The target is a low-complexity protein from Microcystis, possibly a single domain of it.

Target sequence: MSSVTRQQLESAINNGLKIGLNGENLQGLDLSGLNLSEFDFSYANLESVNFRGANLSKAILWSVQAAKANFSQANLSGANLGTANLSQCNLSGAILRQASLLGTNLQQADLSSADLRLANLQNTILTDIIYNVQTQWPDGFRFLR

Starting antibody Fv, numbered sequentially along each chain: VH: EVQLVESGGGLIQPGGSLRLSCAASGLTVSTSIMHWVRQAPGKGLEWVSVLFGSGKTRYADSVKGRFTISRNNSKNTLYLQMNSLRAEDTAIYYCARQSHPAFDSWGQGTLVTVSS VL: DIQMTQSPSSVSASVGDRVTITCRASQGIGEGLAWYQQKPGKAPQLLIYAASTLHSGVPPRFSGSGSGTDFTLTITSLQPEDFASYYCQQLYDNSGFTFGGGTKVEIK

All structures and binding effects here are computed estimates that await experimental testing.

## Variant 1: heavy I33R and G53T

Heavy Ile33 lay against target Asn22 and Tyr43, and heavy Gly53 hydrogen-bonded to that asparagine through its backbone. Enlarging both brought a large predicted loss. No reliable binding pose emerged, perhaps because of crowding, though neither swap could be blamed individually.

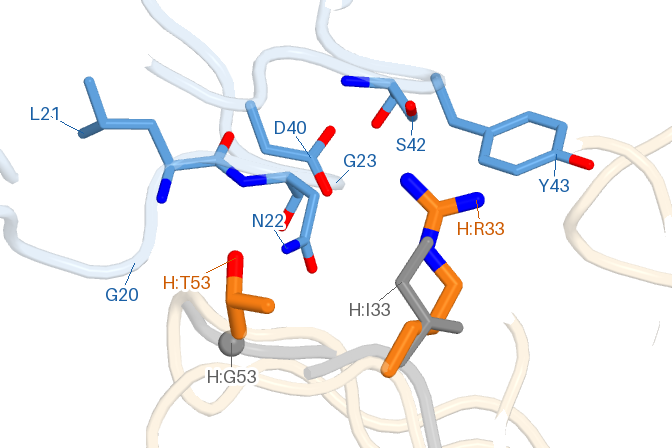
Heavy I33R and G53T overlaid on the earlier pose near target Asn22 and Tyr43, with old side chains gray, new ones orange and target residues blue. Here and below, any dashes link polar atoms that lie close in one sampled model; the text counts only contacts that most of the models share.

## Variant 2: light Y92F and F97Y

Light Tyr92 touched target Thr83 and made a backbone hydrogen bond to target Ser63, while light Phe97 rested on target Tyr43. Removing a hydroxyl from the first ring and adding one to the second ranked far worse. The antibody's placement became uncertain, leaving no contacts to show which change mattered.

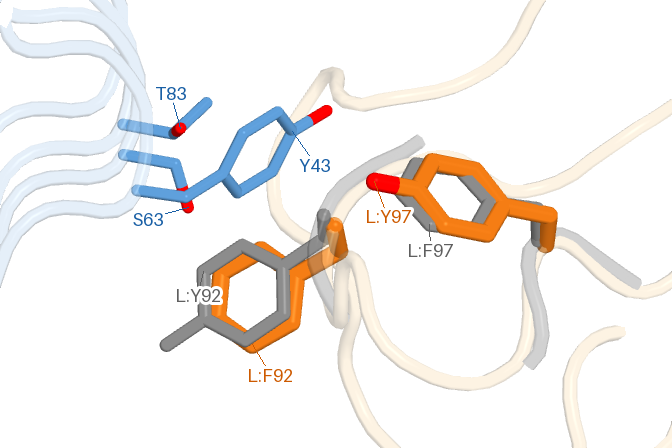
Light Y92F and F97Y overlaid on the earlier pose near target Tyr43, Ser63 and Thr83.

## Variant 3: heavy I33V

This swap trimmed one carbon from heavy Ile33, where it met target Asn22 and Tyr43. It was expected to hurt badly. The complex could not be modelled with confidence, suggesting that isoleucine's full reach mattered here.

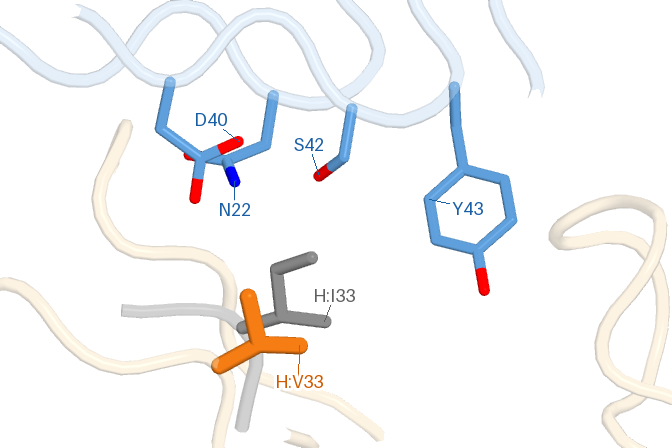
Heavy I33V near target Asn22 and Tyr43.

## Variant 4: heavy T31A

Alanine replaced heavy Thr31, whose backbone hydrogen-bonded to target Asn22. The predicted loss was large, with no dependable pose. Alanine can make the same backbone bond, so that contact alone did not explain the result.

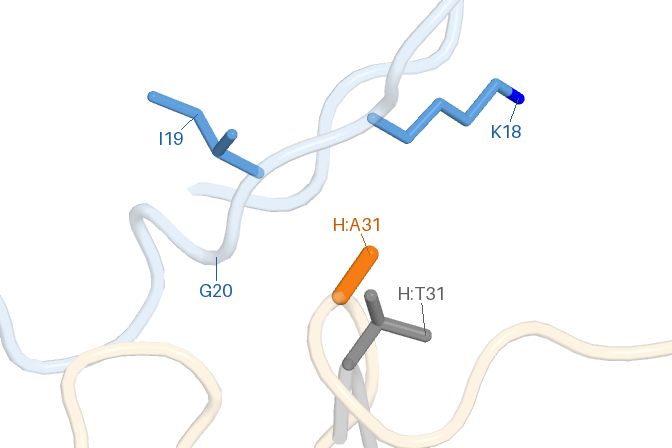
Heavy T31A beside target Lys18, Ile19 and Gly20.

## Variant 5: heavy Q98M and H100Y

In CDR-H3, heavy Gln98 hydrogen-bonded to target Tyr43. Heavy His100 bonded to target Asp40 and Ser42 and leaned on target Ile60. The double swap ranked about level with the start and was not kept. Heavy Met98 lay against target Tyr43, and heavy Tyr100 against target Trp62 and Asn80, so new packing may have offset the lost hydrogen bonds.

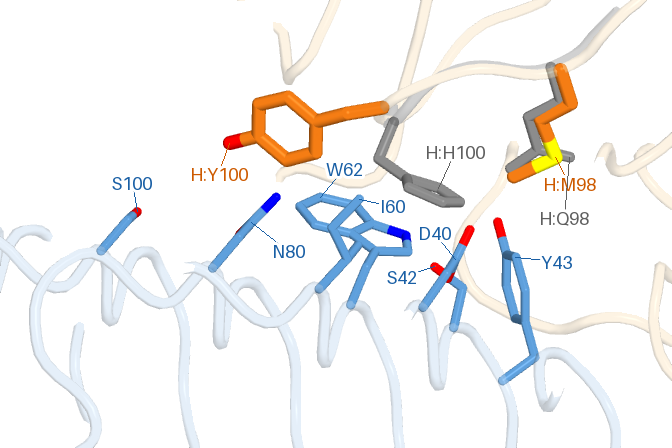
Heavy Q98M and H100Y among target Asp40, Ser42, Tyr43, Trp62 and Asn80.

## Variant 6: light I29V

Light Ile29, which only grazed target Thr83, was shortened to valine. Predicted binding was essentially unchanged, and the starting design remained the running best. Valine made no lasting target contact, but there had probably been little to lose.

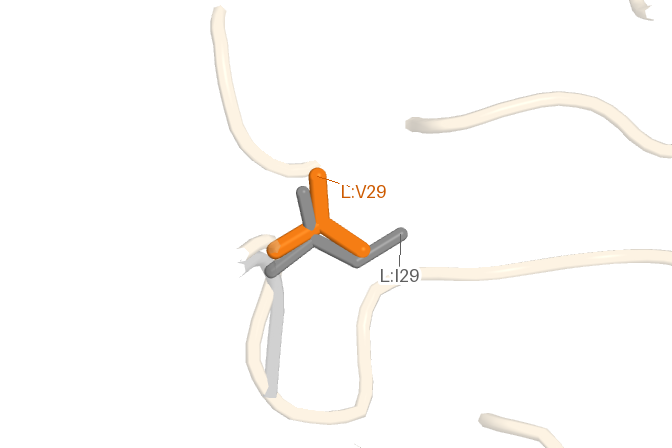
Light I29V, with no target residue near enough to draw.

## Variant 7: heavy P101G and light E31Q

Heavy Pro101 sat against target Trp62. Light Glu31 touched target Leu102 and Asn123, hydrogen-bonding to the latter. Together the swaps gave a predicted gain and became the running best.

Light Gln31 kept the leucine contact and the hydrogen bond without carrying a charge. Heavy Gly101 scarcely reached target Trp62, which now met light Ala50. Heavy His100 gained a hydrogen bond to target Asn80 and heavy Thr31 reached target Gly20, while heavy Lys56 lost its salt bridge to target Glu24. A more flexible CDR-H3 may have let the interface resettle, although this variant could not separate the two swaps.

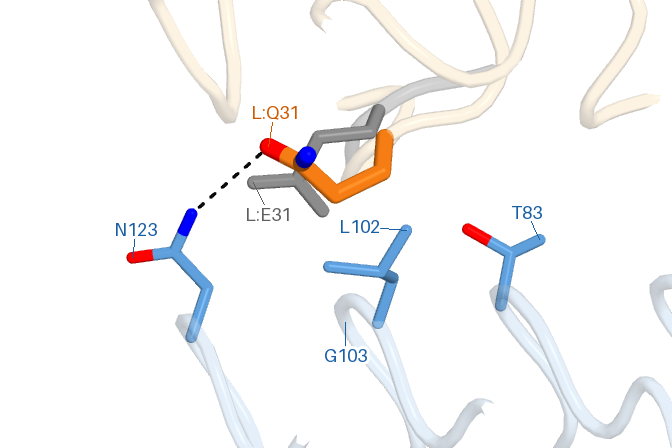
Light E31Q near target Leu102 and Asn123.

## Variant 8: heavy G53I and light Y92F

Heavy Gly53 and light Tyr92 made backbone hydrogen bonds to target Asn22 and Ser63, respectively, and the tyrosine also touched target Thr83. Replacing both ranked far below the running best. No trustworthy pose was found. A branched side chain may fit poorly in the glycine's place, but the missing hydroxyl, shared with variant 2, could equally have been responsible.

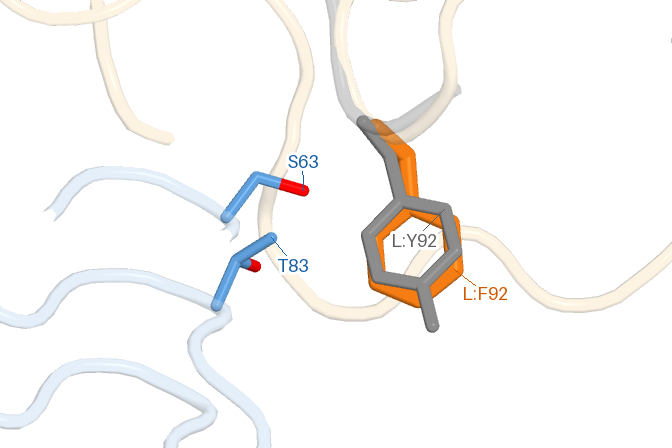
Light Y92F overlaid on the earlier pose beside target Ser63 and Thr83.

## Variant 9: heavy S99R

Heavy Ser99, in only glancing contact with target Ile60, became arginine. The swap was expected to help and joined the running best. Arginine settled against the isoleucine, so the benefit probably came from the hydrocarbon stretch of its long side chain. No salt bridge appeared.

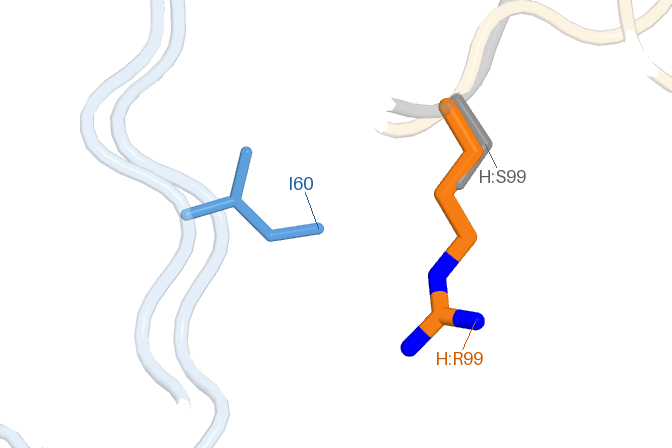
Heavy S99R beside target Ile60.

## Variant 10: heavy G101P

Proline was restored in place of heavy Gly101, which just brushed target Trp62. A large predicted loss followed, and glycine stayed. Proline regained the tryptophan, but light Ala50 lost it, heavy Arg99 left target Ile60, and heavy Thr31 left target Lys18. The rigid ring apparently bought a local contact at the expense of the wider fit. This single swap supported glycine's value, at least alongside heavy Arg99.

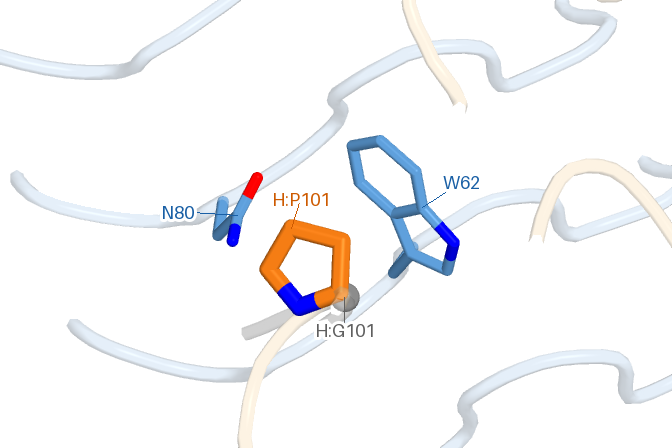
Heavy G101P near target Trp62 and Asn80.

## Variant 11: heavy G53R and light Q31F

Heavy Gly53 held its backbone bond to target Asn22, while light Gln31 lay along target Leu102, Gly103 and Asn123, hydrogen-bonding to the last. With both enlarged, the variant ranked far worse and was dropped.

Heavy Arg53 reached target Gly20 and the backbone of target Glu38, and light Ser52 bonded to target Asn123. However, target Asn22 lost its contacts with heavy positions 31, 33 and 53, and light Phe31 gave up glutamine's hydrogen bond and leucine contact. Either disruption could have outweighed the additions.

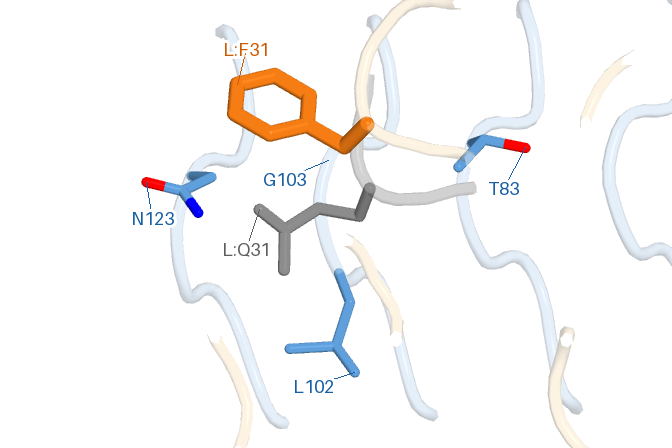
Light Q31F near target Leu102, Gly103 and Asn123.

## Variant 12: light N94D

Light Asn94, resting on target Tyr43, was exchanged for the similarly shaped but negatively charged aspartate. This produced a predicted gain and was carried forward. The same contact persisted, so the contacts offered no explanation, though an electrostatic effect was possible.

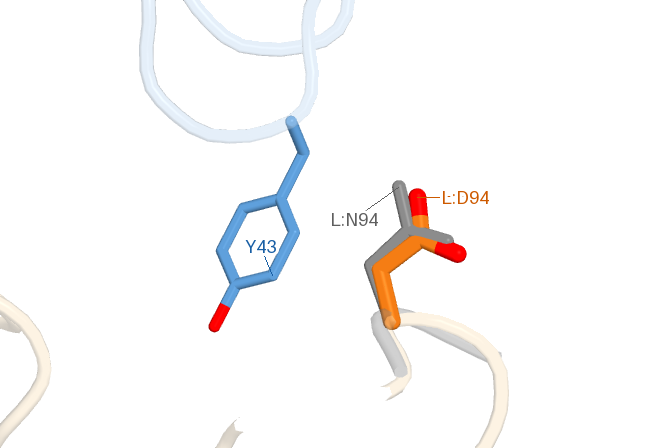
Light N94D beside target Tyr43.

## Variant 13: heavy K56S

Heavy Lys56, by now lying against target Gly23, was cut back to serine. The change was expected to hurt considerably, so lysine remained. Serine hardly reached the glycine, suggesting that lysine's length or charge mattered even without its original salt bridge.

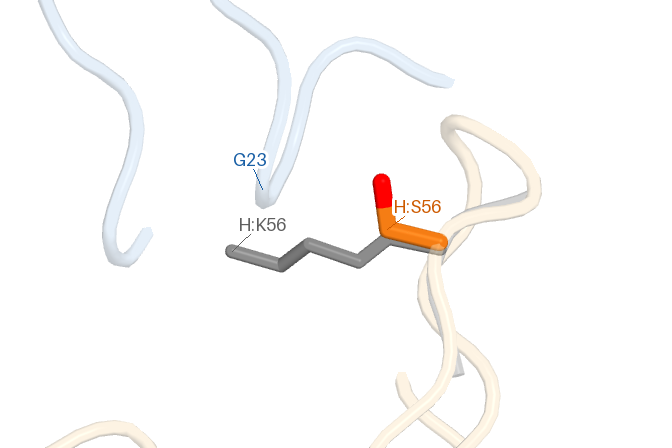
Heavy K56S beside target Gly23.

## Variant 14: heavy F103M and light G30Q

Heavy Phe103 had no stable target contact, and light Gly30 only skimmed target Thr83. The pair of swaps ranked better and entered the running best. Light Gln30 hydrogen-bonded to the backbone of target Gly103, and light Gln31 gained packing there, while heavy Met103 made no persistent contact. The new bond was a plausible cause, but an indirect contribution from methionine could not be excluded.

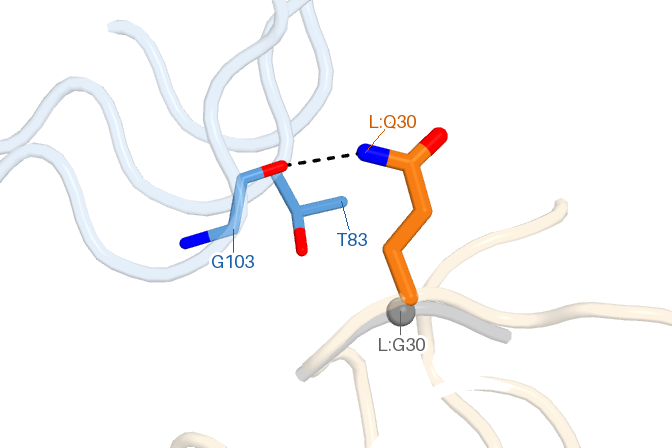
Light G30Q near target Thr83 and Gly103.

## The resulting design

Variant 14 was the overall best and ranked far above the start, with a confidently predicted interface. It carried heavy S99R, P101G and F103M, and light G30Q, E31Q and N94D.

Final sequence: VH: EVQLVESGGGLIQPGGSLRLSCAASGLTVSTSIMHWVRQAPGKGLEWVSVLFGSGKTRYADSVKGRFTISRNNSKNTLYLQMNSLRAEDTAIYYCARQRHGAMDSWGQGTLVTVSS VL: DIQMTQSPSSVSASVGDRVTITCRASQGIQQGLAWYQQKPGKAPQLLIYAASTLHSGVPPRFSGSGSGTDFTLTITSLQPEDFASYYCQQLYDDSGFTFGGGTKVEIK

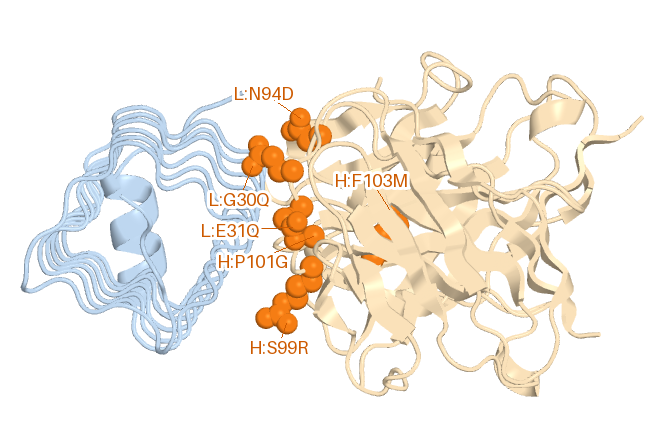
The whole final complex, with the target pale blue, the binder pale orange and side chains changed from the start as orange spheres.

## What the predictions favored

Around target Asn22 and Tyr43, the predictions favored preserving the original fit, particularly threonine at heavy 31, isoleucine at heavy 33 and the long lysine nearby at heavy 56. Aromatic packing came from heavy Phe52 and light Phe97, and backbone hydrogen bonds from heavy Gly53 and Ser54 and light Leu91 and Tyr92, though none of these was tested alone. Aspartate was preferred to asparagine at light 94.

Near target Ile60 and Trp62, the preference was for arginine's reach at heavy 99 and a small, flexible glycine at heavy 101. Near target Gly103 and Asn123, neutral, hydrogen-bonding glutamines at light 30 and 31 each featured in a paired predicted gain.

The changes to avoid were shortening heavy 31, 33 or 56 and restoring proline at heavy 101. Bulk at heavy 53, phenylalanine at light 31 or 92, and tyrosine at light 97 also warranted caution, although their predicted losses all came from paired swaps.